Side-chain changes in a minibinder for an ASCH domain-containing protein

The target was an ASCH domain-containing protein from the bacterial candidate phyla. Its site consisted of an exposed stretch of β-strand, with neighbouring loops and a helix alongside.

Target sequence: MCTHKMKLEREPFEKIIRGQKIIESRLYDEKRRQINIGDHIEFISIRNPSKKILTKVKALYRYDSFKDLFSDLPSDYFGSISKTELIREIKTFYSEDEERKYGVIGIKIELLK

Starting sequence of the 77-residue minibinder: MEKKIILTGIDKNRKVEVTLYTEDNGDQRLILKYAVKKGNKIEEYIVKKFGKEAKELFEKVKELLEADRIEEIENLI

Predicted complex (target, then binder):
């Protein structure tokens, strides 16, 4: 069991606390390839780094693209009303070239503290 | 090129990994790995399916993972 540190923007961070978001989506890059089910993730708020939440990795969902990931799982698990909003938002963080290079991962989490 | 979807999940006593492979011609195969801890022992199962059965089993496992009902996957083995 390992503990990974990951940063989150304020809105997704608060949504995890409120139980409105249970899956975080990322590129399946070198850092994410180190994450295994049963590991812990400590999320740190970018806006307020003294705010931290500890979570347990419950499930991992690996897909070739964010479109496939968001199509296969309910939008509310990602903390969003719609797939269209999810796709629009994710494109502000990651390019299609990065997506093709790494693939994507949905990380299902359980809030511990 | 072969495409794959890999889903993994864990609860108190169980780990599951299911991989659905889809070939360029549309042929599909599945490998399901299921491990359960019973006391100090770990029992491991591997299930392989092809074609229609691969897709059907994949969808059932995915549904149970989404619902956090991992223990019920044992009924599919």

None of these binders was made or assayed, and all structures and binding outcomes were computed.

In the starting model, the binder's first strand paired with the target, its I6, T8 and I10 forming backbone hydrogen bonds to target R62, L60 and K58, respectively. Binder I5 lay against target Y63, and binder L7 against Y61 and Y63. From the binder's first helix, K62 formed a salt bridge with target D72, while the backbones of L65 and E66 bonded to target K108. Each variant was built on and compared with the incumbent, the best design up to that point.

The first change, T8I, brought a large predicted loss in complex formation. The threonine had rested against target I37 and, besides pairing through its backbone, had offered its hydroxyl to the backbone of target L60. Isoleucine has no such hydroxyl, but the variant could not be placed reliably on the target, so the cause remained uncertain.

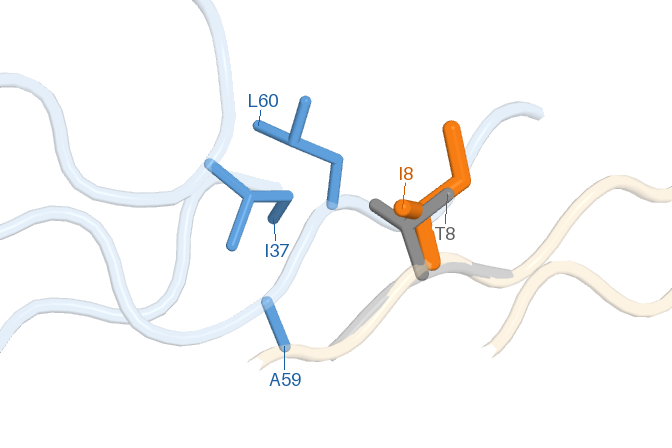
The T8I change, with the old side chain in gray, the new one in orange, and target I37, A59 and L60 in blue. The close-ups each come from a single predicted structure, whose polar contacts are dashed; only those that persist from model to model count as bonds in the text.

Once T8W was made instead, the modelled interaction was about the same as the incumbent's. Tryptophan kept the backbone pairing with target L60 and spread its ring over I37, L60 and R62. The wider contact may have made up for the missing hydroxyl, but with no clear gain, threonine stayed.

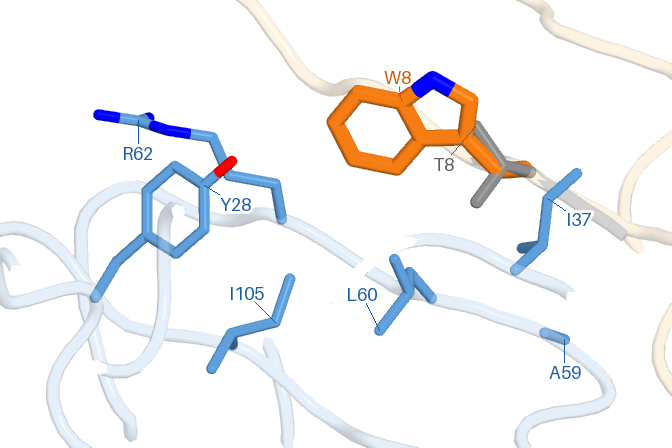
T8W among target Y28, I37, A59, L60, R62 and I105.

Swapping in D68E left a much weaker predicted binder. The aspartate, in a binder loop, had only grazed target K58 and K108, and the glutamate variant gave no dependable complex. Such marginal contacts did not explain why one extra methylene, with the charge unchanged, cost so much.

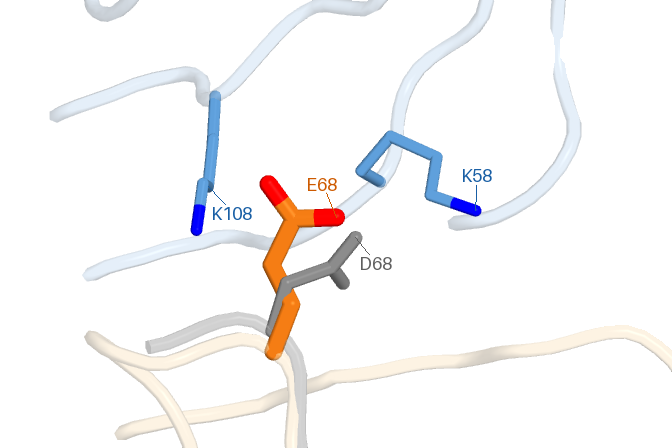
D68E near target K58 and K108.

In the model, I6L appeared to leave the design far worse at binding. The isoleucine had paired with the backbone of target R62 and leaned on that residue, whereas the leucine variant had no well-defined binding mode. Isoleucine branches at its β-carbon, which favors an extended strand, and moving the branch outward may have loosened the pairing.

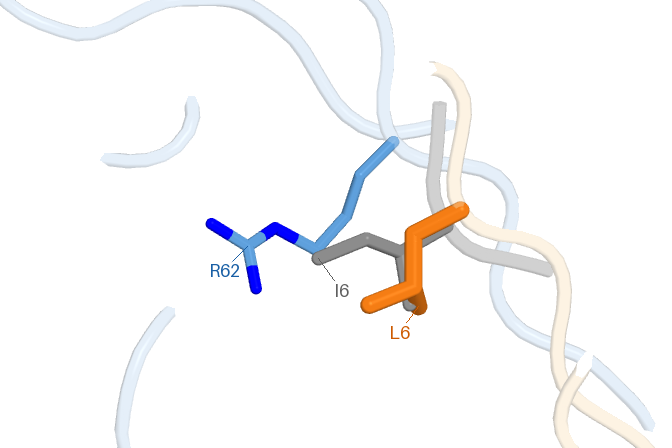
I6L beside target R62.

Taken alone, the I6Y variant was likewise predicted to bind far less tightly than the incumbent. No trustworthy arrangement replaced the isoleucine's contacts with target R62. An aromatic ring can stack on arginine, but there was no evidence of that benefit here.

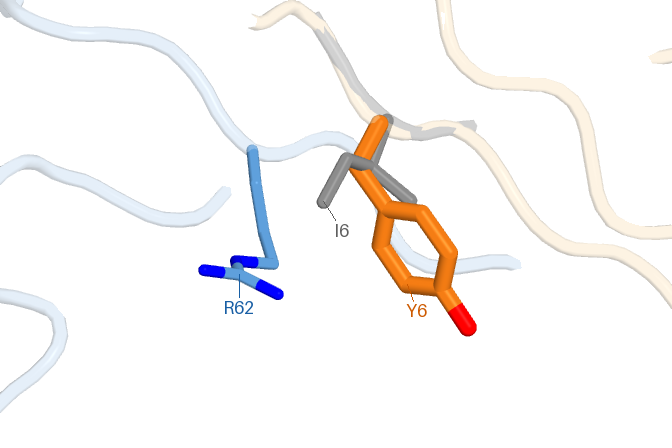
I6Y beside target R62.

For L7I, the computed consequence was a large gain in complex formation. Leucine had touched both target Y61 and Y63, while isoleucine lay against Y61 alone, and the side-chain hydrogen bond from binder T8 to target L60 disappeared. The contacts therefore did not account for the gain, although β-branching may have steadied the pairing strand. This variant became the incumbent.

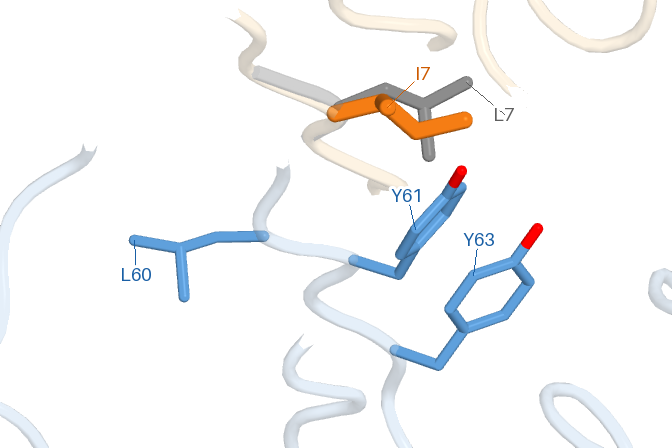
L7I with target L60, Y61 and Y63.

With I7V made on that new incumbent, the predicted interaction was undermined. Valine still met target Y61 and is also β-branched, but it is one carbon smaller. Isoleucine probably filled the space against the ring more fully, and it was retained.

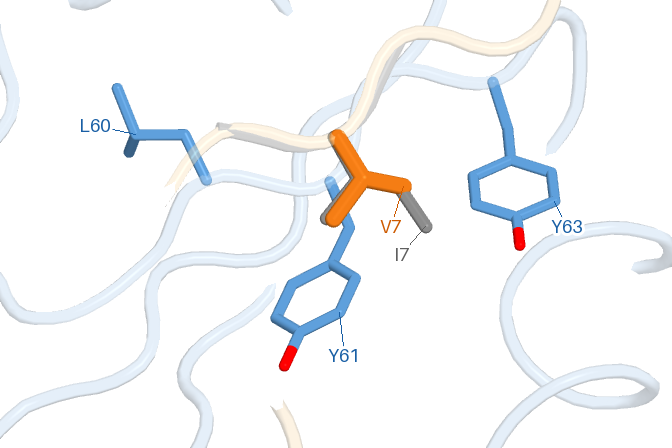
I7V with target L60, Y61 and Y63.

Introducing I6L, now alongside I7, again gave a much weaker binder in the prediction. Where isoleucine had held target R62, the leucine variant could not be positioned with confidence. The improvement next door had evidently not made position 6 more tolerant of leucine.

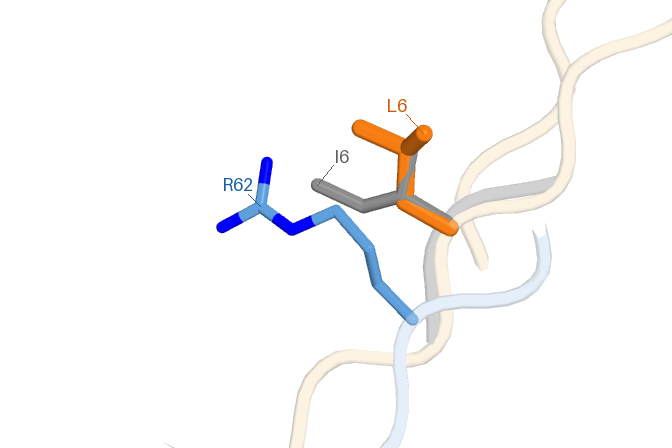
I6L in the L7I background, beside target R62.

As modelled, I10L made the design far worse at binding the target. Further along the binder's first strand, isoleucine had nestled against both target I37 and K58. Leucine kept the I37 contact and the backbone bond but no longer packed against K58, suggesting that shape mattered here as well as hydrophobicity.

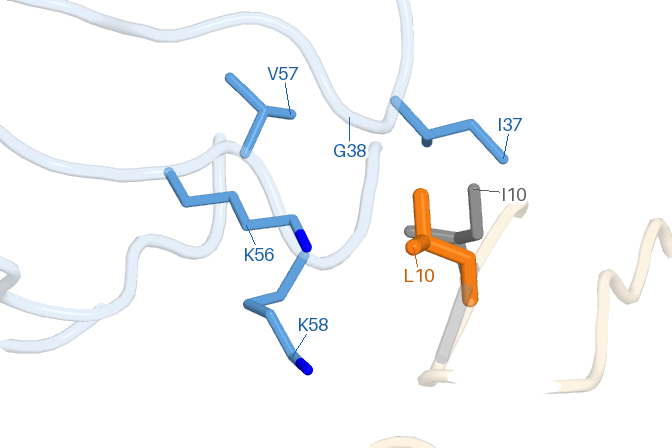
I10L among target I37, G38, K56, V57 and K58.

On its own, F58Y was expected to make binding far less tight. The phenylalanine, on the binder's first helix, had scarcely reached target Y63 and D72, and tyrosine formed hydrogen bonds to both. However, binder E59 now sat close to the similarly charged target D72. That repulsion, or the cost of stripping water from the hydroxyl, may have outweighed the new bonds.

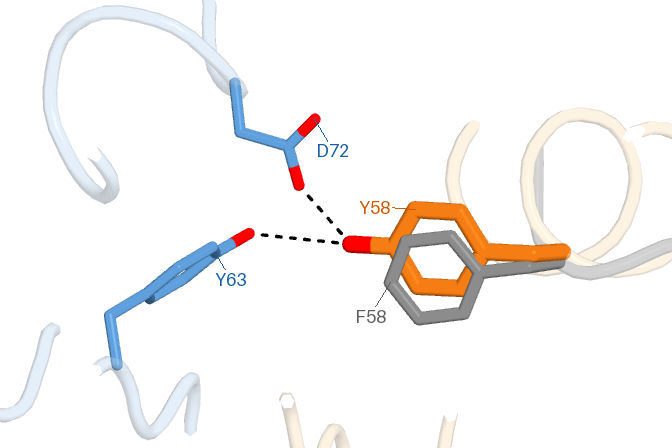
F58Y facing target Y63 and D72.

Repeating I6Y on the incumbent carrying I7 produced a large predicted loss in complex formation. Once more the contacts with target R62 gave way to an uncertain placement, consistent with a position better suited to compact isoleucine than to a bulky ring.

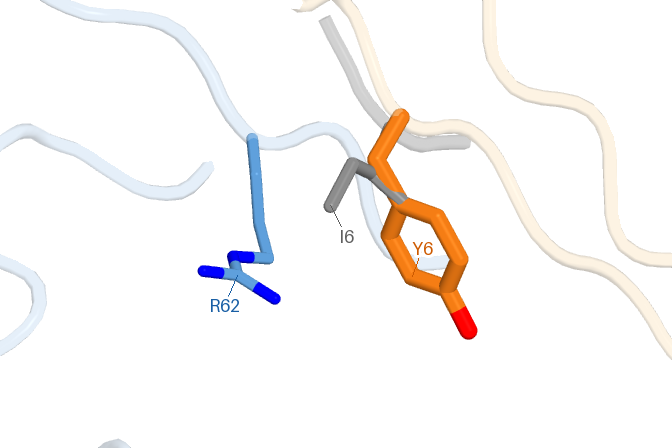
I6Y in the L7I background, beside target R62.

Once T8V was made, the computed interaction was severely undermined. Threonine had touched target I37 and paired with L60, but valine, nearly identical in shape, yielded no reliable complex. This pointed to a role for the hydroxyl, although its bond to L60 was already absent from the incumbent's model, so the contacts left that role unexplained.

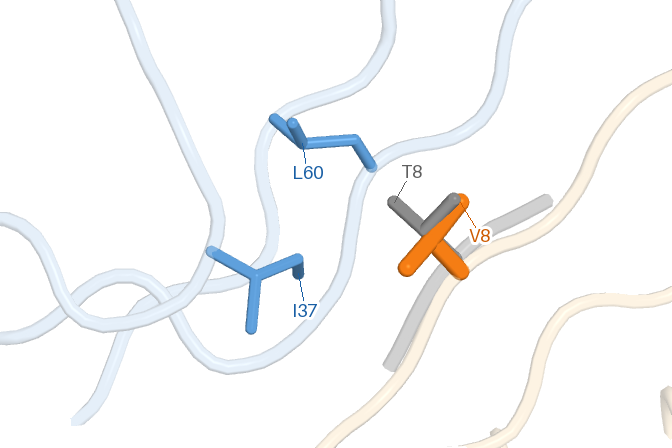
T8V next to target I37 and L60.

Swapping T8I into the same incumbent also left a far weaker predicted binder. The threonine's contacts with target I37 and L60 had no credible counterpart in the variant. Since tryptophan had been tolerated in the starting design, size alone seemed an unlikely cause, and the position may instead have disfavored wholly nonpolar, β-branched side chains.

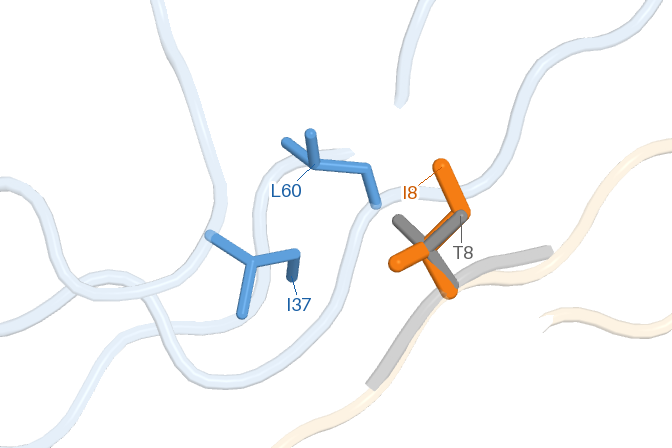
T8I in the L7I background, next to target I37 and L60.

In the model, L65I appeared to leave the design better at binding. Both residues bonded to target K108 through the backbone of the binder's helix, and the new contact arose next door, where binder E66 came to rest on target Y61. A small adjustment in how the helix sat may have been responsible. The change joined L7I in the incumbent.

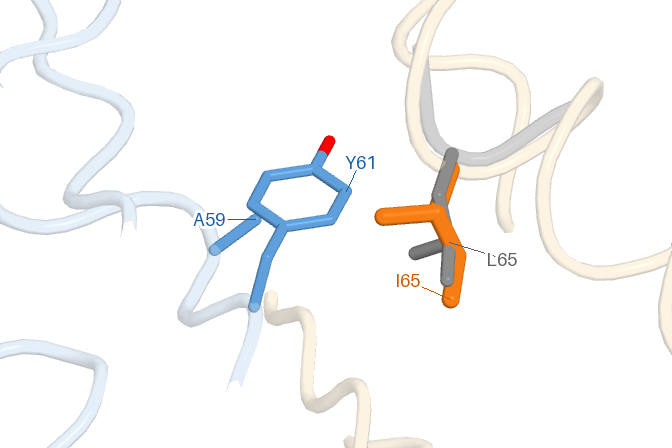
L65I near target A59 and Y61.

Taken alone, I6R was predicted to make the design bind less tightly than the incumbent. Arginine preserved the backbone pairing and packing with target R62 but brought two positive charges together. The likely repulsion was apparently not repaid by a new salt bridge between binder K3 and target D68.

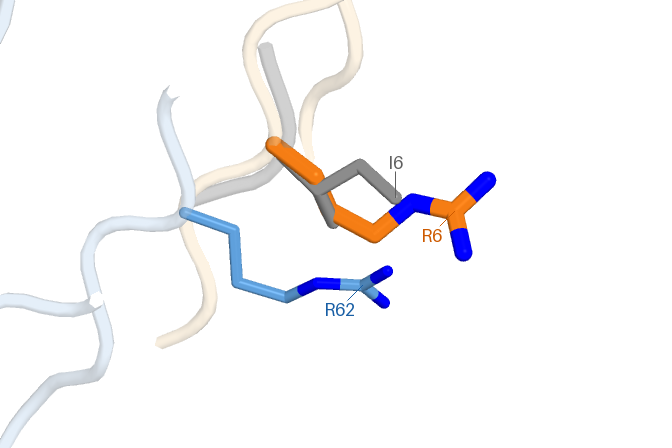
I6R beside target R62.

The binder change D68S made no appreciable difference to predicted complex formation. Serine formed a hydrogen bond to target K108, which aspartate had only brushed, while binder I10 lost a backbone bond to target K58. The two effects may have cancelled, and the incumbent kept its aspartate.

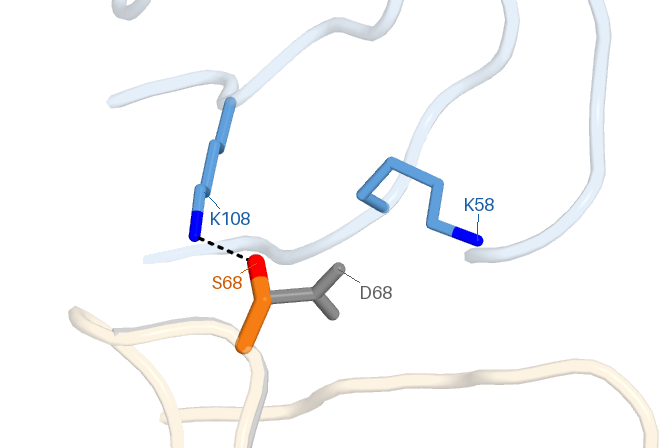
D68S near target K58 and K108.

Once E66L was made, the modelled interaction was strengthened. Glutamate had lain against target Y61 and L73, whereas leucine covered L73, P74 and Y77 and kept the backbone bond to K108. This largely nonpolar patch plausibly suited a hydrocarbon better than a carboxylate. Salt bridges also formed from binder K62 to target D72 and from binder D68 to target K108, and the change was carried forward.

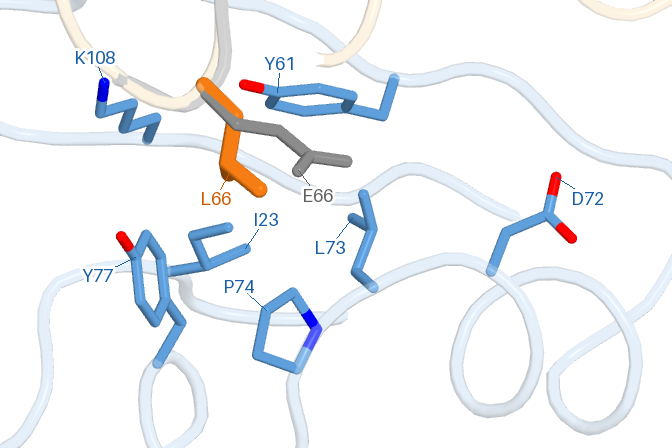
E66L among target I23, Y61, D72, L73, P74, Y77 and K108.

Swapping in I65W left a much weaker predicted binder. Tryptophan retained the backbone bond to target K108 and added packing against A59 and Y61, while binder L66 gained a backbone bond to target Y77. Yet binder I10 lost its packing against target G38 and K58, along with a backbone bond to K58. The large ring seemed to have won its contacts by prying that end of the strand away.

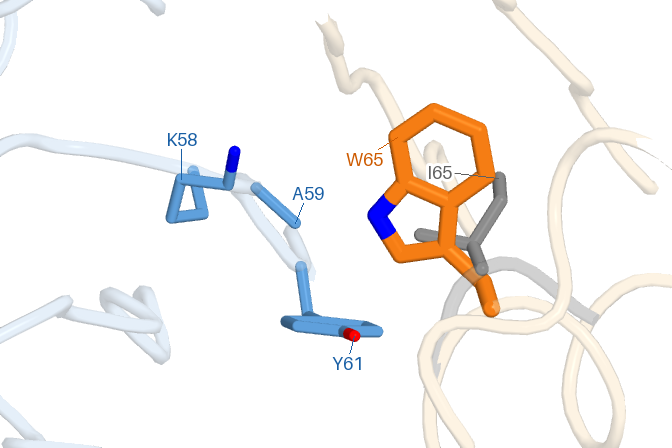
I65W with target K58, A59 and Y61.

The best design overall carried L7I, L65I and E66L. It was predicted to bind far better than the starting design, and its interface was modelled with confidence.

Final sequence: MEKKIIITGIDKNRKVEVTLYTEDNGDQRLILKYAVKKGNKIEEYIVKKFGKEAKELFEKVKELILADRIEEIENLI

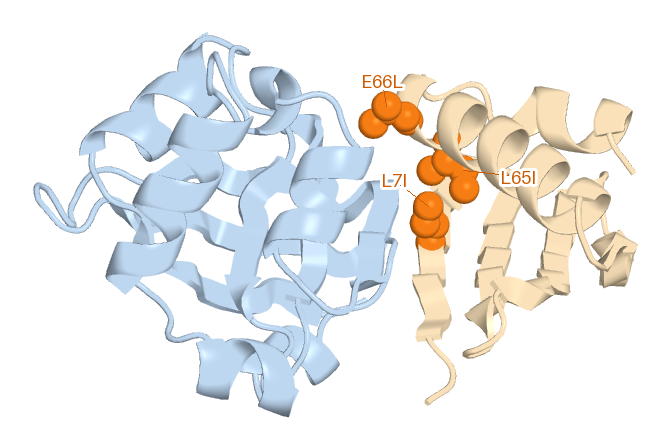
The final complex, with the target in pale blue, the binder in pale orange, and the side chains that differ from the start as orange spheres.

For this target, the predictions favored a binder strand paired with the backbone of target K58, L60 and R62, with closely specified side chains. Isoleucine was the best residue tried at binder position 6, against target R62, at position 7, against Y61, and at position 10, against I37, G38 and K58. Leucine did far worse at all three. Binder position 8 suited threonine, with tryptophan an equal in the starting design. Binder I5 rested on target Y63 but was never varied.

On the binder's helix, the predictions favored a moderately sized isoleucine at position 65 and a nonpolar leucine at 66 to cover target L73, P74 and Y77. Salt bridges from binder K62 to target D72 and from binder D68 to target K108 flanked this patch, although serine had served equally at 68 before E66L was introduced.

The choices to avoid in the binder were arginine or tyrosine at 6, valine at 7, valine or isoleucine at 8, tyrosine at 58, tryptophan at 65 and glutamate at 68. Added contacts did not improve predicted binding when they came with like charges in close company or with a looser hold by the paired strand.